The target is the HicB-like antitoxin of toxin-antitoxin system domain-containing protein from the Patescibacteria group.

Target sequence: MNKKKILNYLIIIEPDERTGTDEPCFSVYCPILGLADSGDTIEEAMANMTELIKFHLESLSKEGEPIPIEKPEKGIIGTLQVPLPKLAKLIPA

Starting nanobody, numbered sequentially along the chain: QVQLQESGGGLVQAGGSLRLSCAASGNTSSVRILGWYRQAPGKEREFVAAIAFNGMTRYADSVKGRFTISRDNAKNTVYLQMNSLKPEDTAVYYCASWNKDYWGQGTQVTVSS

The predicted pose of the binder on its target:
């Protein structure tokens, strides 16, 4: 009985604007694979990136190139809430 | 809703060239990978070539080196340059999204000897 292996990839989604029209959208980036895409909604950006990753992996496989994978032992991604100090100056990163 | 419209098909002699175009309209933000499939009479539809919006390409082995897929993102148009055509390339060529949700109506390519 054969079991298909499923790969998990970390993606980063941010609000953005489309090149040429400046319409609002969401950008999506997969750091391990170096891939970028976008969509009109977060859900569309995720679907578009899923298709792009699949396309990329099939191309790597056909050419006999190794497929980069996320390491399962990587740390936890999370967020923390911290108080804003008095008189703080903020800068977008 | 995405509409795909092919053009550029026709009759050409073996060894000749044709350039197919596929214009996409509608909600193209959800269709980032477009490709070409072909179907000869009595045969199953087969993959020919595909291109993603970022320029990554794939080709069927039977067309590598002879066909070149390209795209113009500003025009939402994908092109298939077909060189060194053979009678075996005779088929209806369809533009489609890579997830196969959207298909064009097809354009006939006929290669005579």
């Amino acid at each position: 009985m054969n079991k298909k292996k499923i790969l998990n990839y970390l993606i980063i989604i941010e609000p953005d604007e489309r090149t040429g029209t400046d319409e609002p959208c969401f950008s999506v980036y997969c750091p391990i694979l170096g891939l970028a895409d976008s969509g009109d909604t977060i859900e569309e950006a995720m679907a578009n990136m899923t298709e792009l990753i699949k396309f990329h992996l099939e191309s790597l496989s056909k050419e006999g190139e190794p497929i980069p994978i996320e390491k399962p032992e990587k740390g936890i991604i999370g967020t923390l809430q911290v108080p804003l100090p008095k008189l703080a100056k903020l800068i977008p990163a | 809703q995405v509409q795909l419209q092919e053009s550029g098909g026709g009759l050409v002699q073996a060894g000749g060239s044709l350039r197919l175009s596929c214009a996409a309209s509608g909600n193209t933000s959800s269709v980032r990978i477009l490709g070409w499939y072909r179907q000869a009479p009595g045969k199953e539809r087969e993959f020919v070539a595909a291109i993603a919006f970022n320029g990554m390409t794939r080709y069927a082995d039977s067309v590598k080196g002879r066909f070149t897929i390209s795209r113009d993102n500003a025009k939402n148009t994908v092109y298939l340059q077909m060189n060194s055509l053979k009678p075996e390339d005779t088929a209806v060529y369809y533009c489609a999204s890579w997830n196969k949700d959207y298909w064009g109506q097809g354009t006939q390519v006929t290669v005579s000897s």

Nothing here is measured in the lab: all structures and binding effects are computational predictions.

Problem: How does predicted binding shift, if at all, with F53R in the nanobody?

Solution: It shifts downward. F53, in CDR2, rests against the target's D37 and L52, and the arginine version has no reliable modelled pose. Arginine could in principle pair with D37, but its charge may be a poor neighbor for L52. The starting design stays.

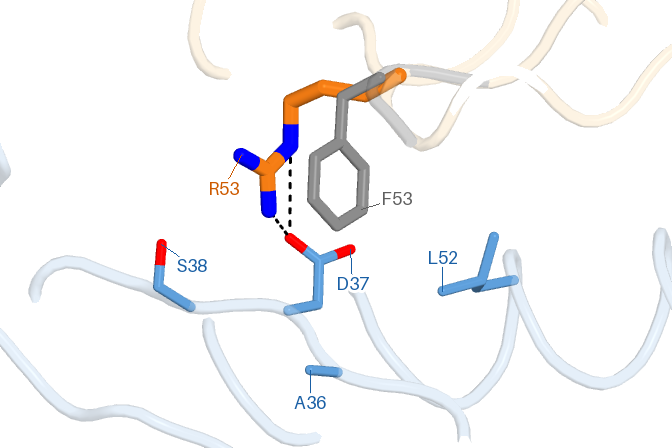
F53R beside the target's A36, D37, S38 and L52, with the old side chain gray, the new one orange and target residues blue. Here and below, any dashes link polar atoms that lie close in one sampled model; the text goes by what most predictions agree on, which may be fewer bonds.

Problem: Would S30D with F53L make a stronger or a weaker candidate?

Solution: Weaker, the prediction suggests, and the complex is too uncertain to read. In CDR1, S30 lies against the target's E44, so an aspartate could bring like charges together. Leucine keeps position 53 hydrophobic but gives up the flat ring. Either change could be responsible, and neither is kept.

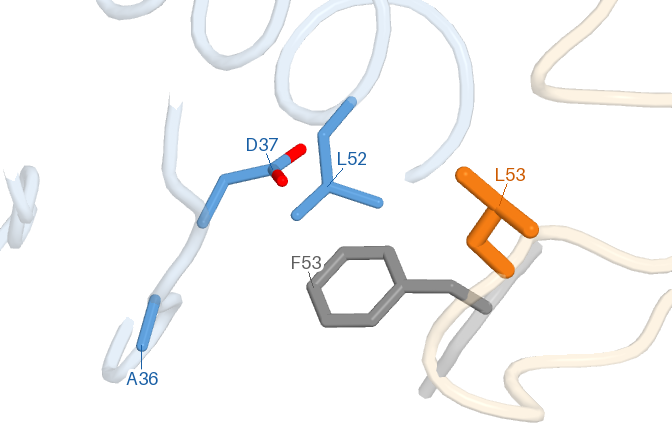
F53L with the target's A36, D37 and L52.

Problem: Is the variant with M56E and W98Y predicted to bind more strongly?

Solution: Yes, it is. In CDR2, M56 packs against the target's L35, L52, F55 and H56. Glutamate gives up the leucines but stays against F55 and H56, and now hydrogen bonds to that histidine. In CDR3, tyrosine preserves the tryptophan's contact with target F55 and adds a hydrogen bond to target E58. Adding polar bonds while still covering F55 may explain the gain, though the credit can't be divided. This becomes the best design so far.

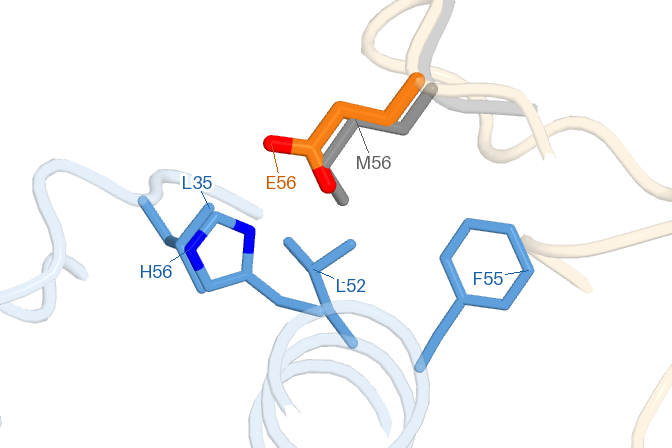
M56E among the target's L35, L52, F55 and H56.

Problem: Is the predicted effect of R58Y on affinity positive, negative or null?

Solution: Negative. The binder's R58, in CDR2, lies on target F55 and forms a salt bridge with target E58. Tyrosine packs against F55 and the target's K62 but makes no polar bond in return. A flexible polar side chain probably suits this charged stretch of helix better than a rigid ring, and R58 stays.

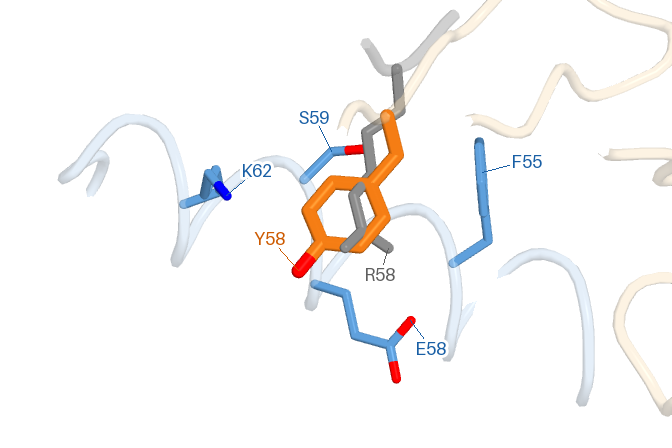
R58Y with the target's F55, E58, S59 and K62.

Problem: Which way does predicted binding move with R32Y and A52Y together?

Solution: Sharply downward, with no dependable pose. In CDR1, R32 forms a salt bridge with the target's D37 and leans on its N48, although it also sits near the like charge of target R18. Tyrosine cannot make that salt bridge. The binder's A52, in CDR2, sits against target F55, where a large ring may not fit. Both changes are dropped.

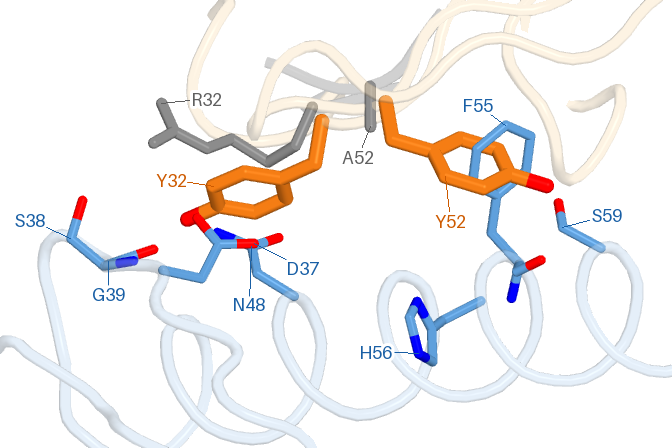
R32Y and A52Y laid onto the earlier design's pose, with the target's D37, S38, G39, N48, F55, H56 and S59.

Problem: Would A52G be a stronger or a weaker candidate for binding?

Solution: Much weaker in the prediction, which no longer settles on a convincing complex. Glycine removes just the methyl group that touches target F55, and it also frees the backbone. Lost packing or a looser CDR2 could explain why so small a change costs so much. Alanine stays.

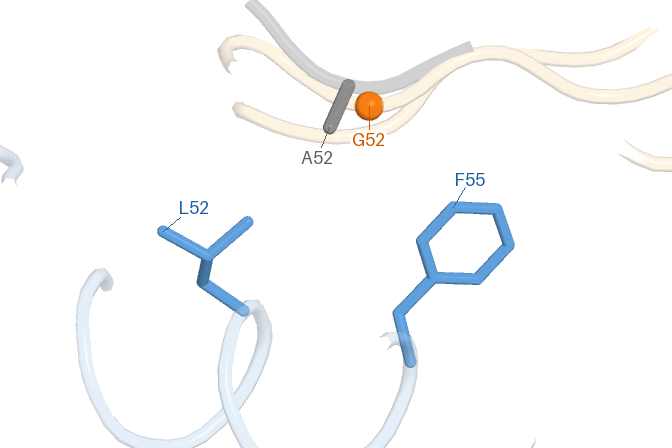
A52G next to the target's L52 and F55.

Problem: Is the variant with S30G and R58T expected to bind more strongly?

Solution: No, it is expected to bind more weakly. Glycine at binder position 30 only grazes the target's E44 and N48. Threonine still touches target F55 but loses the salt bridge to target E58, and may be too short to find other polar partners. Elsewhere, the binder's Y98 gains contact with target E51 and its R32 is no longer close to target R18, but these apparent benefits fall short. Neither change is kept.

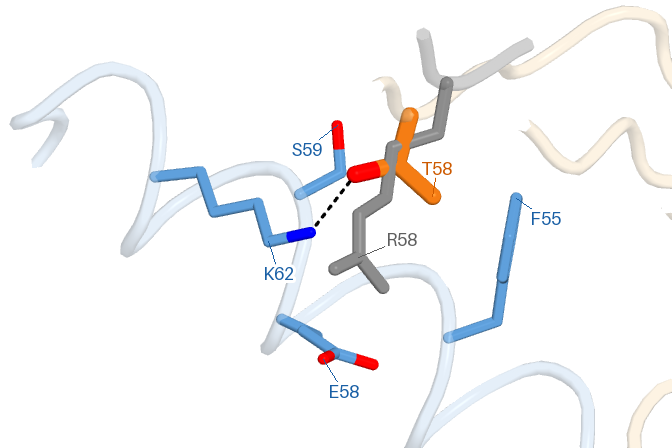
R58T with the target's F55, E58, S59 and K62.

Problem: Is the computed effect of N27S plus R32Y on affinity positive, negative or null?

Solution: Strongly negative, and the binder's placement becomes uncertain. N27, in CDR1, only brushes the target's D40 and E44, whereas R32 holds the salt bridge to target D37. That makes R32Y the likelier culprit, though it is not tested alone. The pair is discarded.

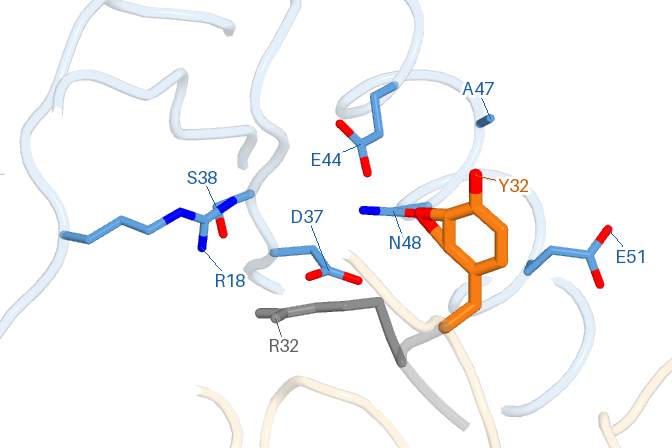
R32Y amid the target's R18, D37, S38, E44, A47, N48 and E51.

Problem: How does predicted binding shift, if at all, with N27Y and I33Y?

Solution: It falls steeply, leaving no trustworthy pose. The binder's I33, in CDR1, packs against E51 and F55 on the target helix, and a tyrosine may be too long for that space. The other new ring replaces the marginal contact between binder N27 and the target's D40 and E44. The damage can't be assigned to either, and both are set aside.

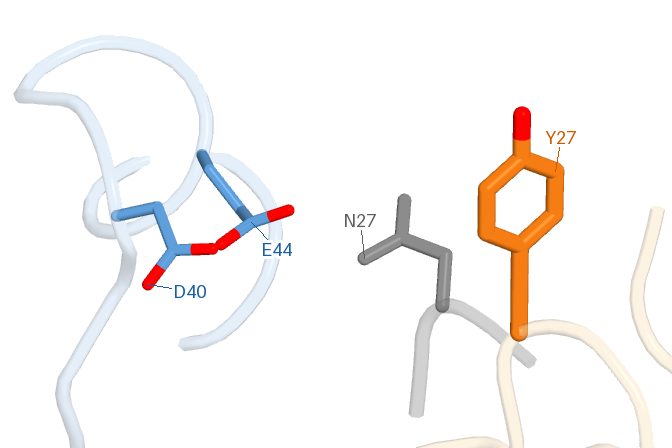
N27Y laid onto the earlier design's pose, near the target's D40 and E44.

Problem: Would E56Q with Y98A make a stronger or a weaker candidate?

Solution: Far weaker, by prediction, with no clear binding arrangement. Glutamine keeps the length of the binder's E56 but removes the charge facing target H56. Alanine strips away the CDR3 ring that covers target F55 and hydrogen bonds to target E58. Losing the ring is the larger chemical change, but both may contribute. The best design so far stands.

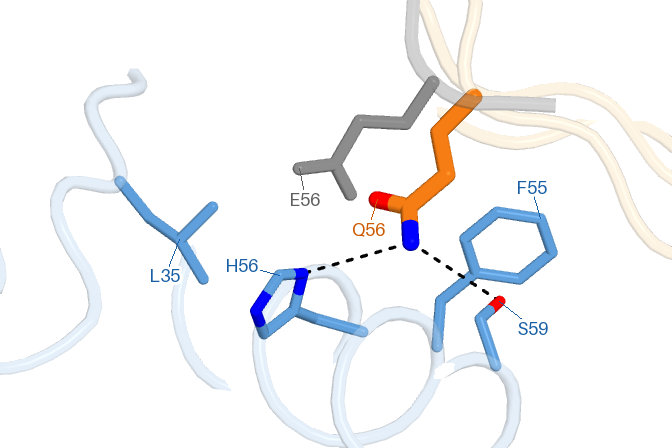
E56Q with the target's L35, F55, H56 and S59.

Problem: Is the variant with S29Y and S30L predicted to bind more strongly?

Solution: No, it appears to bind much more weakly, and its pose is unreliable. In CDR1, the binder's S29 hydrogen bonds to the target's D40 and E44 and, through its backbone, to target N48. Its neighbor S30 rests on E44. Bulky, greasier side chains plausibly crowd an acidic patch that small hydroxyls fit well. The serines stay.

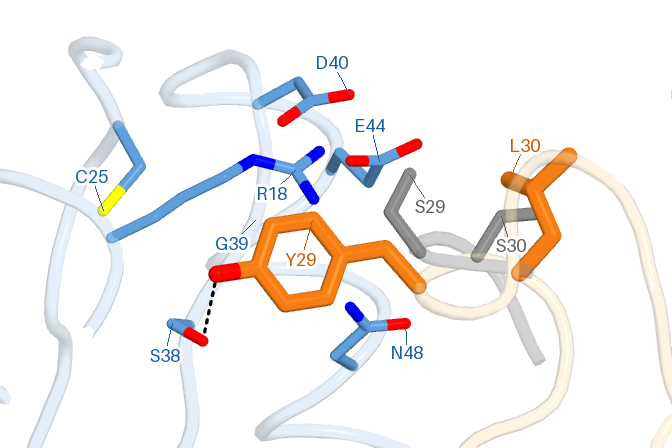
S29Y and S30L with the target's R18, C25, S38, G39, D40, E44 and N48.

Problem: Is the predicted effect of A52E on affinity positive, negative or null?

Solution: Negative, by a wide margin, and no credible pose emerges. Glutamate puts a longer, charged side chain where the binder's alanine meets target F55. Taken with the glycine and tyrosine designs, this suggests a snug nonpolar spot with room for about a methyl group. A52 is retained.

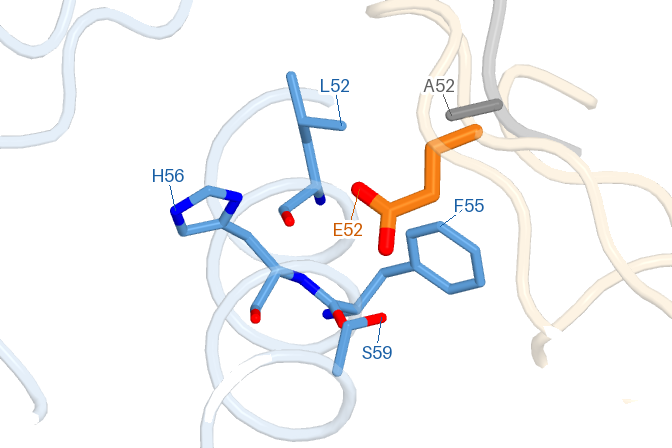
A52E laid onto the earlier design's pose, with the target's L52, F55, H56 and S59.

Problem: Which way does predicted binding move with N54Q?

Solution: Upward. The binder's N54, in CDR2, hardly reaches the target's L35 and L52. Glutamine carries the same amide one carbon farther out, where it hydrogen bonds to D37 and the backbone of A36 on a target strand, and packs against target L52. The binder's R58 also picks up contact with target K62. Extra reach is the likely explanation, and N54Q joins the best design so far.

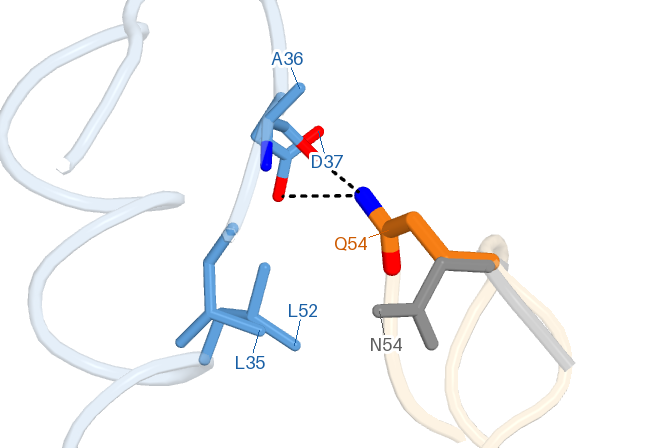
N54Q with the target's L35, A36, D37 and L52.

Problem: Would S29G with N99Q be a stronger or a weaker candidate?

Solution: Much weaker, according to the prediction. Glycine at binder position 29 keeps the backbone hydrogen bond to target N48 but has no hydroxyl for the target's D40 and E44. The binder's Q54 also loses its bond to target D37. In CDR3, Q99 adds a hydrogen bond to target E51, which N99 only packs against, and Y98 now touches E51 too. The lost bonds seem to outweigh these gains, and neither change is kept.

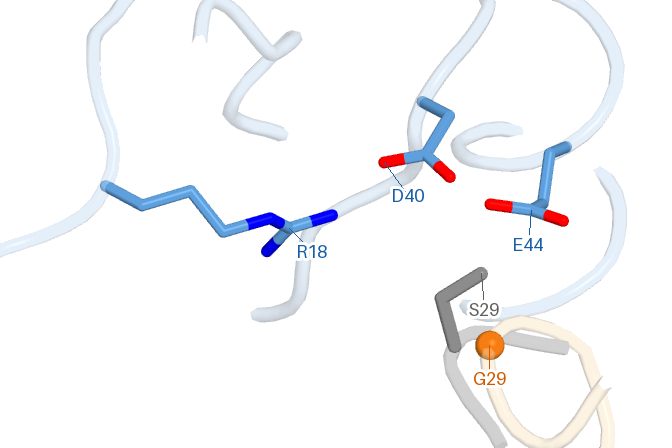
S29G near the target's R18, D40 and E44.

Problem: Is the variant with R58Q and Y98F predicted to bind more strongly?

Solution: Yes, it appears to bind more strongly. Like arginine in the best design so far, the binder's Q58 packs on target F55 and hydrogen bonds to that residue's backbone and to target S59. It gives up the salt bridge with target E58 but hydrogen bonds to target K62, which may prefer a neutral amide to another positive charge. The binder's F98 loses the tyrosine's hydrogen bond and packs broadly against the target's E51, K54, F55 and E58.

Elsewhere, binder E56 gains a hydrogen bond to target S59, while binder Y59 and D61 lose their backbone hydrogen bond and salt bridge, respectively, to target K62. The improvement belongs to the pair, and both changes carry forward.

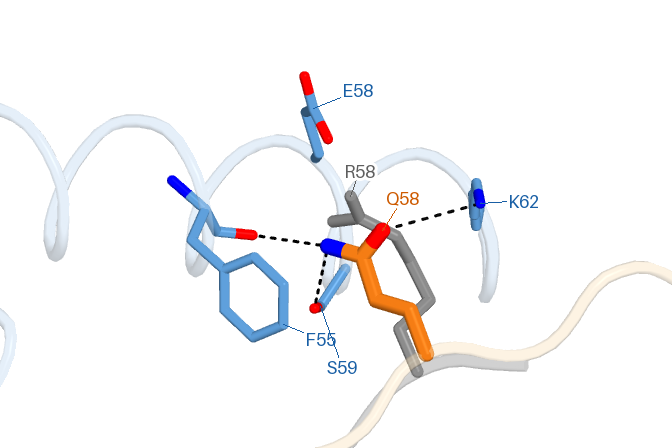
R58Q with the target's F55, E58, S59 and K62.

Problem: Is the computed effect of Q54N plus E56M on affinity positive, negative or null?

Solution: Heavily negative. Both changes restore starting residues. The binder's N54 falls short of the target's A36 and D37, and its M56 touches the target's L35, F55 and H56 but loses the hydrogen bonds to H56 and S59. Binder F53 regains contact with the target's D37 and L52, and binder N99 with target E51, yet packing apparently can't replace those polar bonds. Q54 and E56 stay.

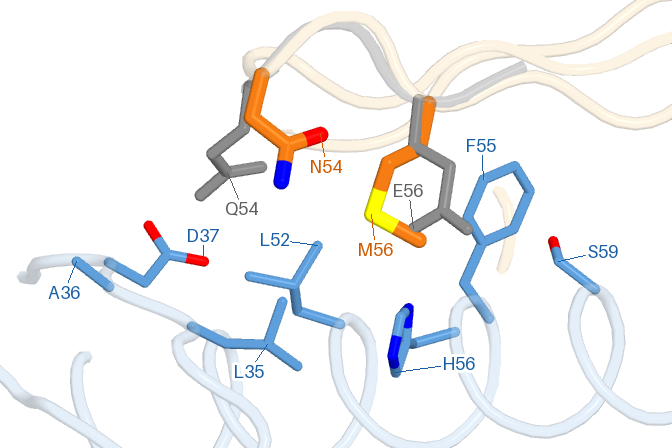
E56M and Q54N with the target's L35, A36, D37, L52, F55, H56 and S59.

Problem: How does predicted binding shift, if at all, with R32Y and I33E?

Solution: It drops a long way, and the model can't place the binder with confidence. Tyrosine again removes the side chain that forms a salt bridge with target D37. Glutamate replaces a hydrophobic contact with the target's E51 and F55, and could repel E51. Either could be costly, and neither is adopted.

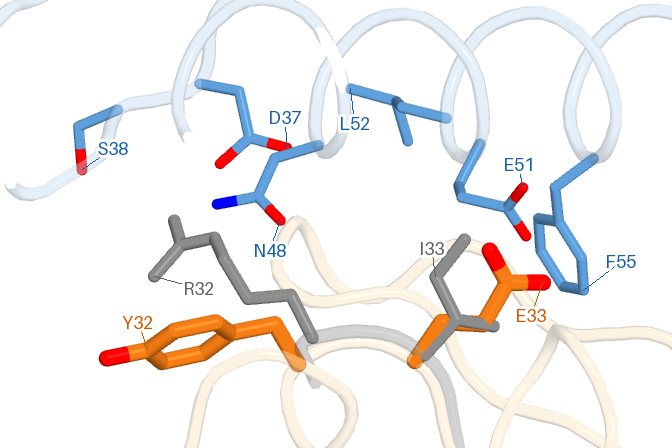
R32Y and I33E laid onto the earlier design's pose, with the target's D37, S38, N48, E51, L52 and F55.

The best design overall carries N54Q, M56E, R58Q and W98F. It is predicted to bind far better than the starting nanobody, with moderate confidence in the modelled interface.

Final sequence: QVQLQESGGGLVQAGGSLRLSCAASGNTSSVRILGWYRQAPGKEREFVAAIAFQGETQYADSVKGRFTISRDNAKNTVYLQMNSLKPEDTAVYYCASFNKDYWGQGTQVTVSS

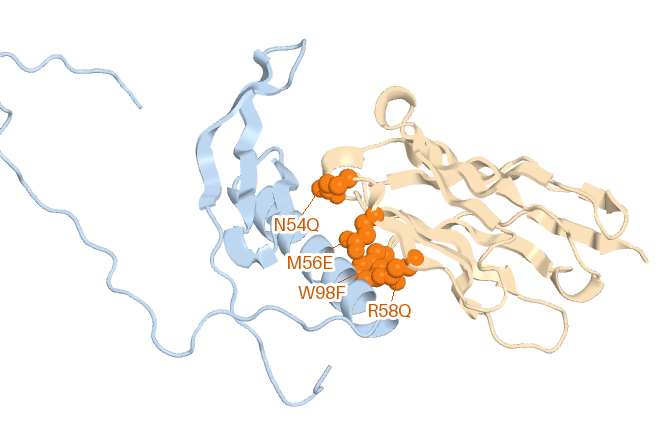
The whole final complex, with the target pale blue, the binder pale orange and side chains that differ from the start as orange spheres.

The predictions favor a binder that surrounds the target's F55 with closely fitted, mostly nonpolar side chains: I33, A50, A52 and an aromatic ring at 98. Around that core, they favor polar side chains long enough to reach their partners. The binder's Q54 meets the target's A36 and D37, its E56 meets H56 and S59, and its Q58 meets S59 and K62. In the final model, the framework's K64 adds a salt bridge to target E63. On the target's acidic side, the favored residues are a small hydroxyl at binder position 29 for D40 and E44, and arginine at 32 for D37.

The predictions argue against bulky replacements in CDR1, extra negative charge beside the target's E44 or E51, removing the ring at binder position 98, and trading away the binder's A52 or F53. Many of these lessons come from paired changes, so the firmest, each supported by a single change, are to keep alanine at 52, use glutamine at 54, and avoid arginine at 53 and tyrosine at 58.